# Reading an antibody interface with Elongin-B

The target is Elongin-B: TDVFLMIRRHKTTIFTDAKESSTVFELKRIVEGILKRPPDEQRLYKDDQLLDDSKTLGECGFTSQTARPQAPATVGLAFRADDVFETLRIESFSSPPELPDVMKPQDSGSGTNEQAVQ

The starting binder is an antibody Fv: VH: QVQLQQSGPRLVRPSQTLSLTCAISGDSVSNDDYAWSWIRQSPSRGLEWLGRTYYDDKWHDDYAVSVKSRITVNPDTSRNQFTLQLNSVTPEDTALYYCARSRASTIPPNGVLPYWGQGTLVTVSS VL: QSALTQPASVSGSPGQSITISCTGTSSEVKKLKSVSWYQQHPDKAPKVLLYEVSYRRSGVSSRFSGSKSGNTASLTISGLQAEDQADYHCSSFTSSGQLVFGGGTKLTVL

In silico complex, binder last:
Amino acid sequence: TDVFLMIRRHKTTIFTDAKESSTVFELKRIVEGILKRPPDEQRLYKDDQLLDDSKTLGECGFTSQTARPQAPATVGLAFRADDVFETLRIESFSSPPELPDVMKPQDSGSGTNEQAVQ
Amino acid sequence: QVQLQQSGPRLVRPSQTLSLTCAISGDSVSNDDYAWSWIRQSPSRGLEWLGRTYYDDKWHDDYAVSVKSRITVNPDTSRNQFTLQLNSVTPEDTALYYCARSRASTIPPNGVLPYWGQGTLVTVSS
Amino acid sequence: QSALTQPASVSGSPGQSITISCTGTSSEVKKLKSVSWYQQHPDKAPKVLLYEVSYRRSGVSSRFSGSKSGNTASLTISGLQAEDQADYHCSSFTSSGQLVFGGGTKLTVL
């Protein structure tokens, strides 16, 4: 089953989909491919809760019912620098974010792993 | 690798303005991942965070309540540095002054200071 | 009076474990949200050891560990060594977001 996510740090938003059975570590690999930071320099969060690398997205509470193409769930992202991790910081949207075409209301062809960065 | 180089006078007379400079190499003062702080240390009060400046769409400042009426922290993008200006000093402002870099935060401020300059001892006396 | 209280001094012998406490004493720091610990050798700037209560800065020995219970955070140094002799400072921040430091603890290794 697919979950649809916004991975967010500061002013950066990555739109992606993944399987509920995917691990948090595998999601960090997706982030690494896009932002070029290895998993050991990343922290991922659901709300204020730090996520464990070995847990699945489903075990962390991301489900196909709550992480939908038209209303993706937010995953917080923080990086390590100067040998310490930064505090989680996500800028509020000043207006509703523009979704990738595959996540818009008329698209019923889910299941493709797709990524977009804003 | 980032480096912080402090400079400024070591003796300031009471009622005058204390001015210190922290020059940055290896990164930009306007890098919005970081905040730039001043801290001082004295035997009577220990370590005291004084204030910071950081860039997030515009320049922001946060100052400790104890010095808010007298302090300014100024970034200078053209020289890639930031300065401390503390007005109307008294002998109680005698301290070892440090500049520091931390990860930027909004509310609350980032509470960890992983990278410090070497310090500048400033004496305030007649 | 500091919003964070530390003992003025502690001592221990090589090989022993010691613990330094940091207690929030005012309404502004009732719940320690994020606690950092700094080591400071004479004539040197403070160096962060731990942040967010228990996370070590990269490269810091696992002999240094941190914990929190209620409104008190603790730094524990196991296998005490002569080079651990230094001042130790805790820090946190107030409900209004002001960064605050404890008064510091002088560790003597006998």

The site centres on a target loop running from Arg80 to Thr87, where the acidic Asp82, Asp83 and Glu86 flank the hydrophobic Val84 and Phe85. Arg9 and Arg43 contribute from strands, and the loop residues His10, Lys11, Asp40, Arg89 and Glu91 complete the surface.

Binder residues are marked HC for the heavy chain or LC for the light chain, and unmarked residues belong to the target. Numbering is sequential along each chain. All structures and outcomes here come from computational prediction, and none has been measured. Each mutant is made from the best design so far, the incumbent, and compared with it.

## The contacts at Arg89 and the central loop

What does HC Asp32Met do in CDR-H1? It gives a predicted loss, and the starting design remains the incumbent. The aspartate is linked to Arg89 by a backbone hydrogen bond, whereas the mutant cannot be placed reliably on the target. A backbone bond need not depend on the side chain, so the explanation is tentative: aspartate may shape the loop, or its charge may suit a basic neighbour.

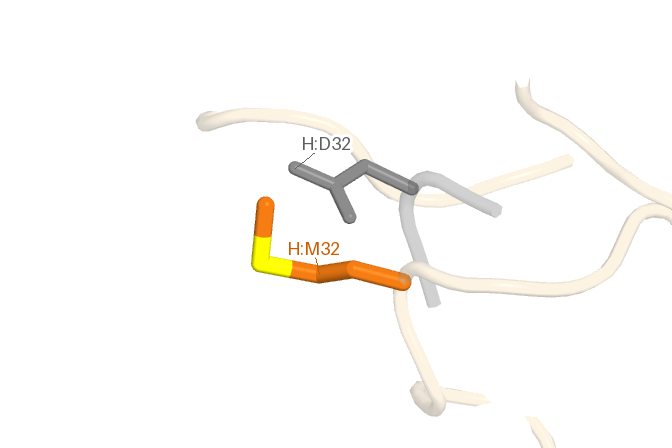
HC Asp32Met, with no target residue near enough to draw; in close-ups the old side chain is gray, the new one orange and target residues blue. Throughout, dashed lines are the polar contacts of just the one model drawn; the discussion ignores those that don't recur across predictions.

How does LC Arg57Tyr fare in CDR-L2? Predicted affinity falls. The arginine lies against Asp83 and Val84 and forms a salt bridge with Asp83. Tyrosine could offer packing surface but has no positive charge. The mutant's modelled arrangement is uncertain, though losing the charge pair is a plausible cause, and the arginine stays.

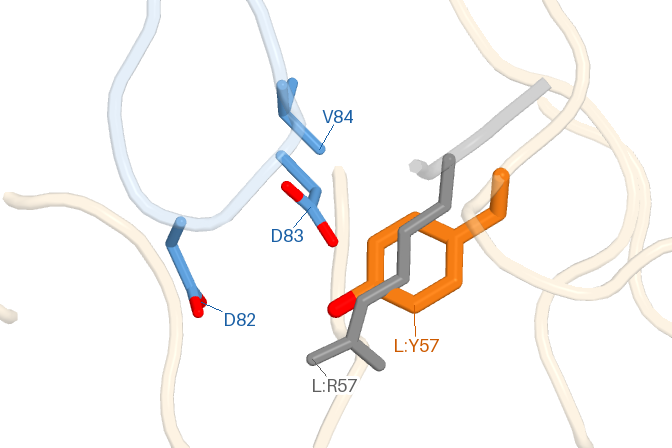
LC Arg57Tyr beside target Asp82, Asp83 and Val84.

What follows from HC Arg103Phe in CDR-H3? The predicted gain is large, and this mutant becomes the incumbent. The arginine touched Ala81 and formed a salt bridge with Glu86, but it also brought positive charge close to Arg9. Phenylalanine keeps the packing against Ala81 and Glu86 and extends it to Val84 and Phe85. Elsewhere, HC Tyr34 now meets Ala81, HC Tyr115 meets Asp82, and HC Ala104 gains a backbone hydrogen bond with Arg89. Relieving repulsion and covering hydrophobic surface appear to be worth much more than the salt bridge given up.

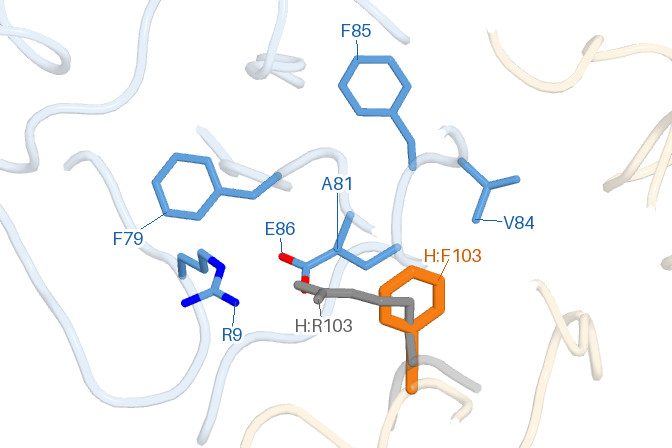
HC Arg103Phe among target Arg9, Phe79, Ala81, Val84, Phe85 and Glu86.

## The stretch from Arg80 to Phe85

What is the effect of LC Ser58Thr in CDR-L2? Predicted binding is essentially unchanged, so the incumbent keeps its serine. Both residues hydrogen-bond to Arg80 and to the backbone of Asp83, and both rest against Asp83. Threonine retains the hydroxyl, and its extra methyl seems to add little. Elsewhere, HC Asp56 gains a salt bridge with Arg89, while HC Tyr115 loses touch with Asp82.

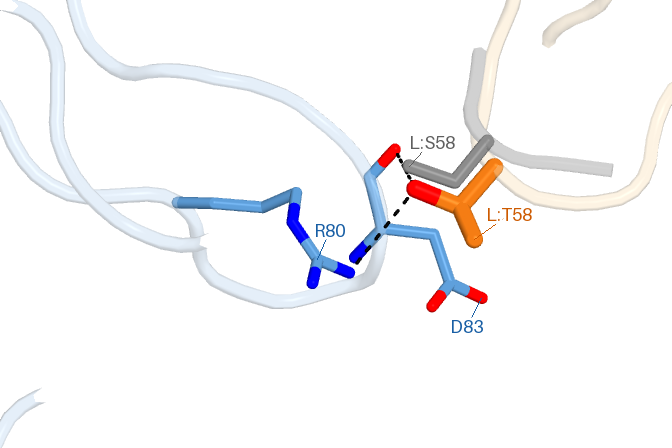
LC Ser58Thr with target Arg80 and Asp83.

What happens with the framework mutation LC Tyr51Arg? The mutant is a far poorer predicted binder and is set aside. Although it lies outside the CDRs, the tyrosine covers Val84 and Phe85 and hydrogen-bonds to the Phe85 backbone. With arginine, no dependable binding geometry emerges. A flexible, charged side chain is probably a poor substitute for a ring on this hydrophobic patch.

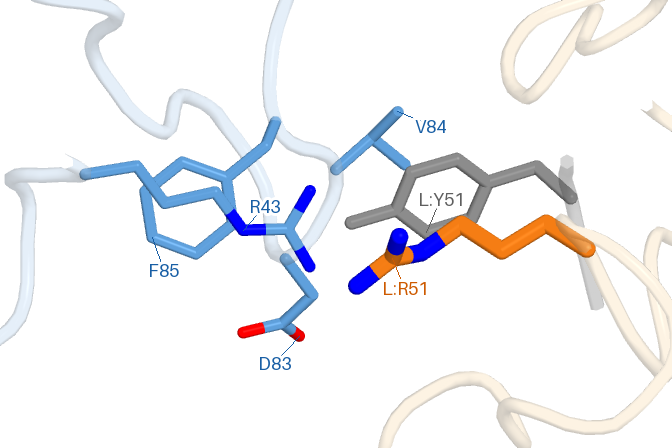
LC Tyr51Arg near target Arg43, Asp83, Val84 and Phe85.

And HC Arg101Ser, in CDR-H3? Predicted affinity falls sharply, and the incumbent stands. The arginine forms a salt bridge with Asp82, while serine makes no lasting contact with the target. HC Pro114 also loses its packing on Asp82, and hydrogen bonds from HC Ala104 to Arg89 and from LC Ser58 to Asp83 drop out. New packing by HC Gln1 on Asp82 and HC Val112 on Val84 does not compensate. The salt bridge may help hold the surrounding interface in register.

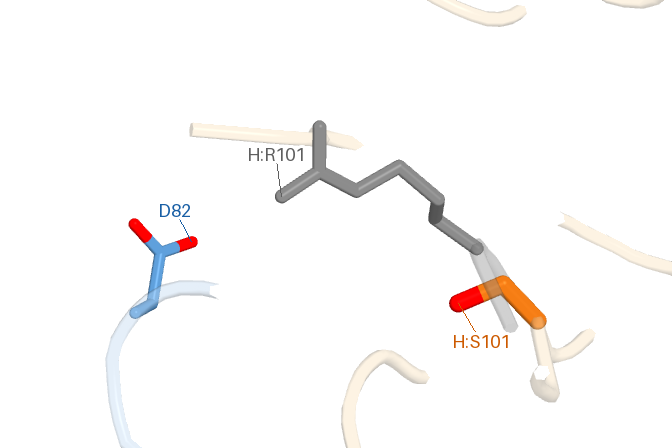
HC Arg101Ser with target Asp82.

How does LC Ser58Lys compare? It is predicted to boost binding, and it joins HC Phe103 in the incumbent. Lysine gives up the serine's side-chain hydrogen bonds, keeps the backbone-to-backbone bond and packing with Asp83, and adds packing against Arg80. It also puts a positive charge near Arg80, so the contacts do not fully explain the result. Perhaps the long aliphatic stem supplies useful contact while nearby target acids offset the repulsion.

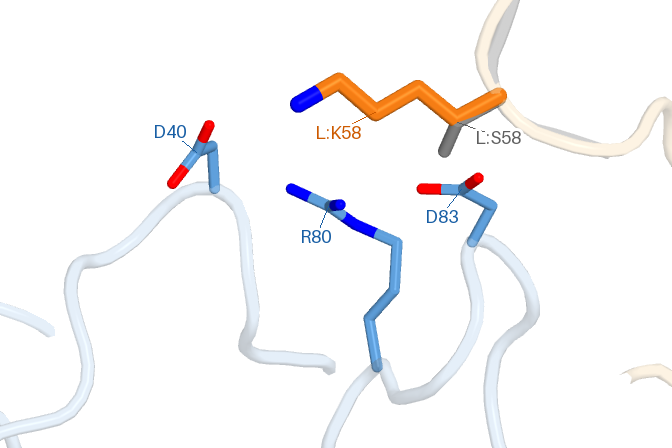
LC Ser58Lys near target Asp40, Arg80 and Asp83.

With LC Lys58 in place, what does LC Tyr51Arg do? The predicted effect is again strongly negative. The tyrosine's packing on Val84 and Phe85 and its bond to the Phe85 backbone are removed, and the arginine's placement is once more unresolved. The nearby lysine does not appear to change what this position needs.

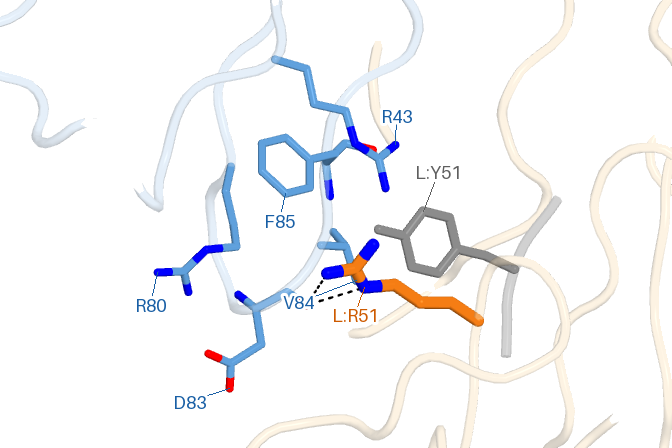
LC Tyr51Arg with target Arg43, Arg80, Asp83, Val84 and Phe85.

What about a small side chain there, LC Tyr51Ala? It brings a predicted loss, milder than with arginine, and the tyrosine is kept. Alanine has no stable contact with the target. LC Tyr55 trades its packing on Arg43 for Phe85, and LC Lys58 no longer lies against Arg80. Because alanine adds neither charge nor bulk, the result suggests that the tyrosine's own contacts matter. LC Tyr55 may partly cover the vacated surface.

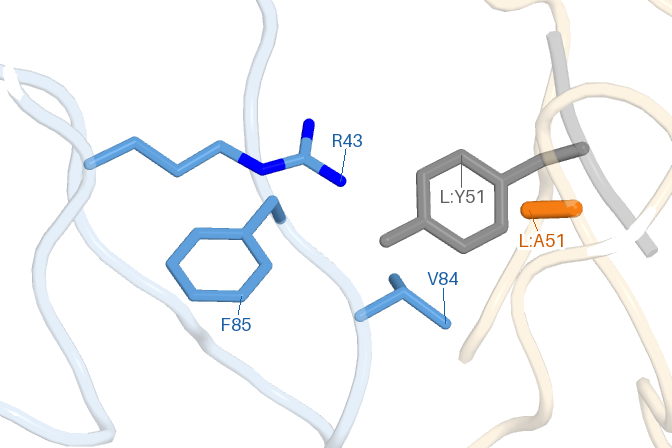
LC Tyr51Ala beside target Arg43, Val84 and Phe85.

## Thr87 and the hydrophobic patch

What comes of HC Asn110His in CDR-H3? Predicted affinity holds level, and the mutation is not carried forward. In this model the asparagine only grazes Glu86 and Thr87, and histidine just brushes Thr87. With so little contact either way, the exchange seems to have little to act on.

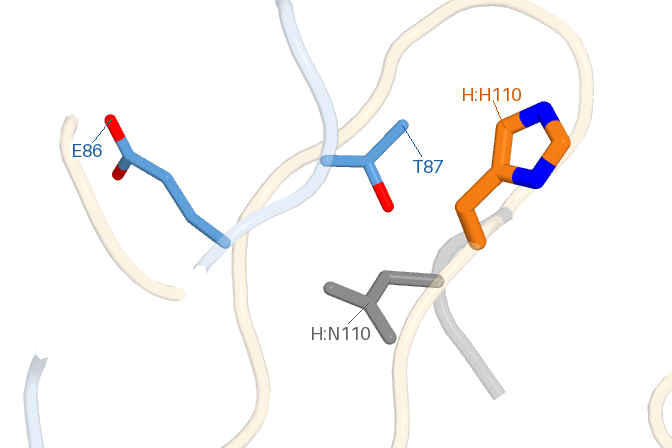
HC Asn110His near target Glu86 and Thr87.

How does the framework respond to LC Tyr51Asn? The predicted loss is large, and the incumbent is retained. Asparagine can form hydrogen bonds, but it is much shorter than tyrosine and has no ring to lay over Val84 and Phe85. The mutant settles into no trustworthy arrangement. Both asparagine and arginine fare worse than alanine, which suggests that an ill-fitting polar group here costs more than an empty space.

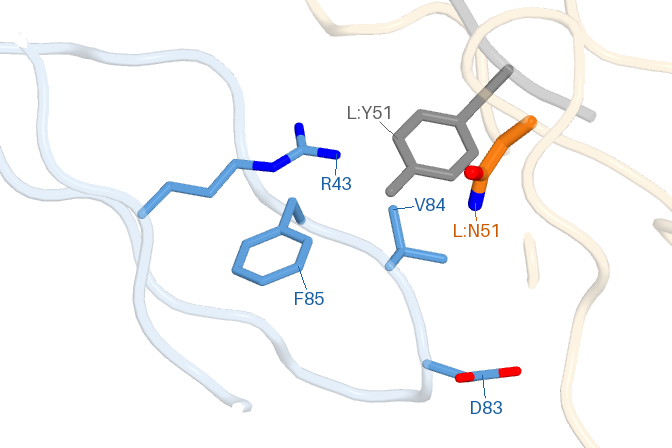
LC Tyr51Asn among target Arg43, Asp83, Val84 and Phe85.

## Charged partners across the site

What does HC Asp57Ser do in CDR-H2? The predicted effect is neutral, and the aspartate stays. Its salt bridge with Lys11 gives way to a glancing contact from serine. The neighbouring HC Asp56 also pairs with Lys11, which may make this bridge dispensable.

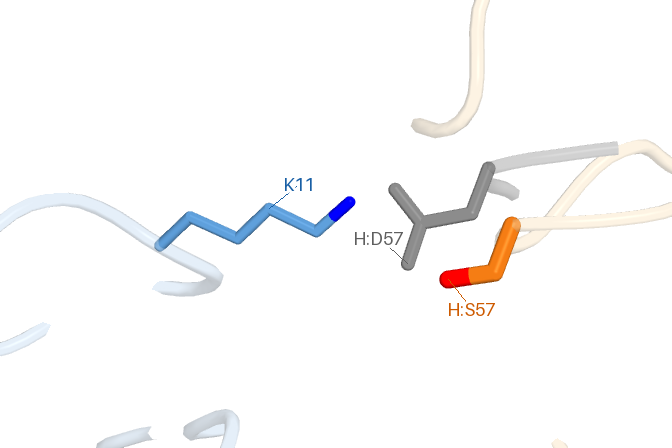
HC Asp57Ser with target Lys11.

And LC Tyr55Glu, in CDR-L2? Predicted affinity rises, making this mutant the incumbent, with HC Phe103 and LC Lys58 retained. The tyrosine leaned against Arg43, and glutamate forms a salt bridge with it instead. LC Glu52 loses its own bridge to Arg43, so the arginine effectively changes partners. The new pairing may have better geometry, although the contacts alone do not establish that.

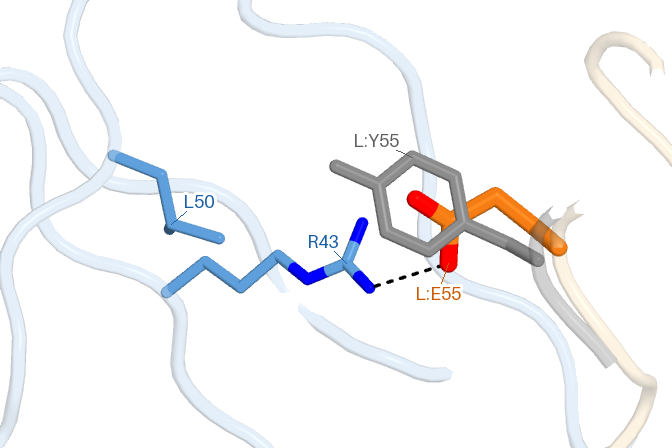
LC Tyr55Glu beside target Arg43 and Leu50.

What does an aromatic ring bring to CDR-H3 in HC Arg101Tyr? It is predicted to diminish binding greatly, so the arginine remains. Tyrosine scarcely reaches Asp82, and the salt bridge is gone. As with serine, HC Pro114 loses contact with Asp82 while HC Val112 picks up Val84. HC Asp33 also ends up near the like-charged Glu86. A small and a large neutral residue both fare badly, which points to charge as the missing property.

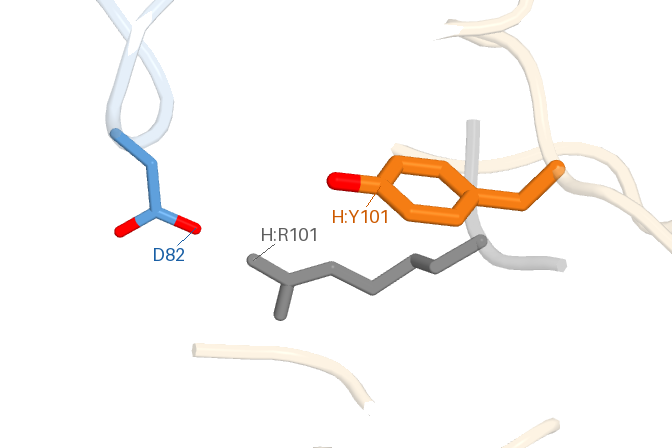
HC Arg101Tyr with target Asp82.

How does HC Asp33Pro fare in CDR-H1? This mutant is a poorer predicted binder and is not kept. The aspartate forms a salt bridge with Arg9 and a hydrogen bond with His10, whereas proline only skims those residues and Glu86. HC Asp32 also loses its backbone bond with Arg89, and HC Phe103 its packing on Phe85. Besides removing the acid, proline may constrain the backbone in a way that disturbs its neighbours.

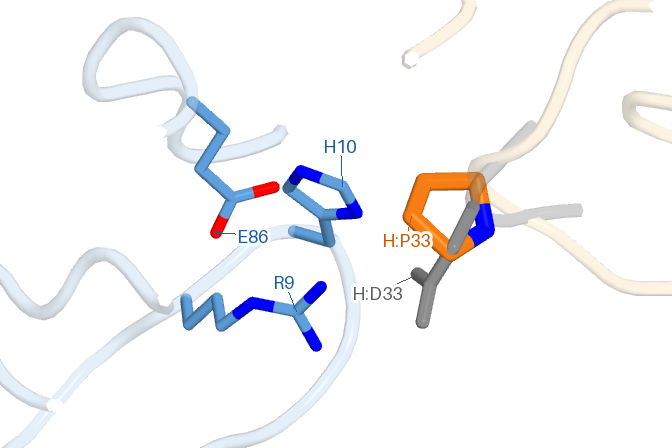
HC Asp33Pro near target Arg9, His10 and Glu86.

What happens when HC Asp57Glu lengthens an acid in CDR-H2? Predicted binding stays about the same, and the incumbent is unchanged. Glutamate preserves the salt bridge with Lys11. Since serine drops that bridge with a similar outcome, neither side-chain length nor charge seems decisive among the residues tried here.

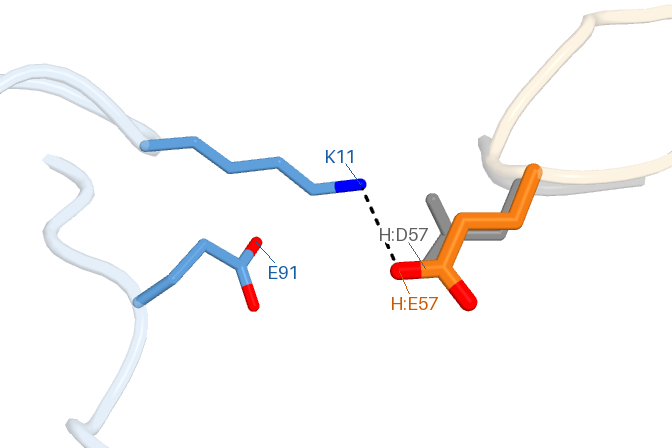
HC Asp57Glu with target Lys11 and Glu91.

## The whole interface

The best design of the series carries HC Arg103Phe, LC Ser58Lys and LC Tyr55Glu. It is a far better predicted binder than the start, and its interface is modelled with confidence.

Its sequence is: VH: QVQLQQSGPRLVRPSQTLSLTCAISGDSVSNDDYAWSWIRQSPSRGLEWLGRTYYDDKWHDDYAVSVKSRITVNPDTSRNQFTLQLNSVTPEDTALYYCARSFASTIPPNGVLPYWGQGTLVTVSS VL: QSALTQPASVSGSPGQSITISCTGTSSEVKKLKSVSWYQQHPDKAPKVLLYEVSERRKGVSSRFSGSKSGNTASLTISGLQAEDQADYHCSSFTSSGQLVFGGGTKLTVL

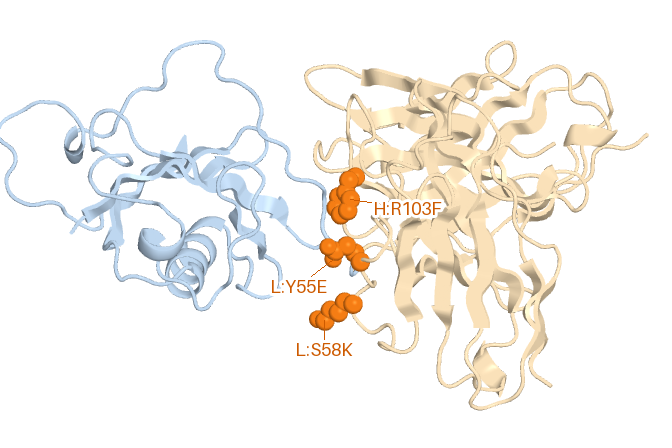
The final complex, with the target pale blue, the binder pale orange and the side chains that differ from the start as orange spheres.

What, then, does Elongin-B want from a binder? The predictions favor aromatic rings over the hydrophobic middle of its central loop: phenylalanine at HC 103 against Ala81, Val84 and Phe85, and tyrosine at LC 51, which covers Val84 and bonds to the Phe85 backbone. Beside that patch they favor arginines for the target's acids, above all at HC 101 for Asp82, and also at LC 57 for Asp83.

Toward the target's basic residues, they favor glutamate at LC 55 for Arg43, aspartate at HC 33 for Arg9 and His10, and aspartate at HC 32 near Arg89. At LC 58, lysine is preferred to serine or threonine, possibly for its longer packing surface. HC 57 and HC 110 tolerate the substitutions tried.

The predictions argue against replacing LC Tyr51 with a small, amide or charged side chain, removing the charge at HC 101 or LC 57, putting methionine at HC 32 or proline at HC 33, and leaving arginine at HC 103 beside Arg9. They also favor judging each salt bridge by its surroundings: the one to Asp82 appears central, the one from HC 57 to Lys11 appears optional, and the one to Glu86 is better traded for an aromatic ring.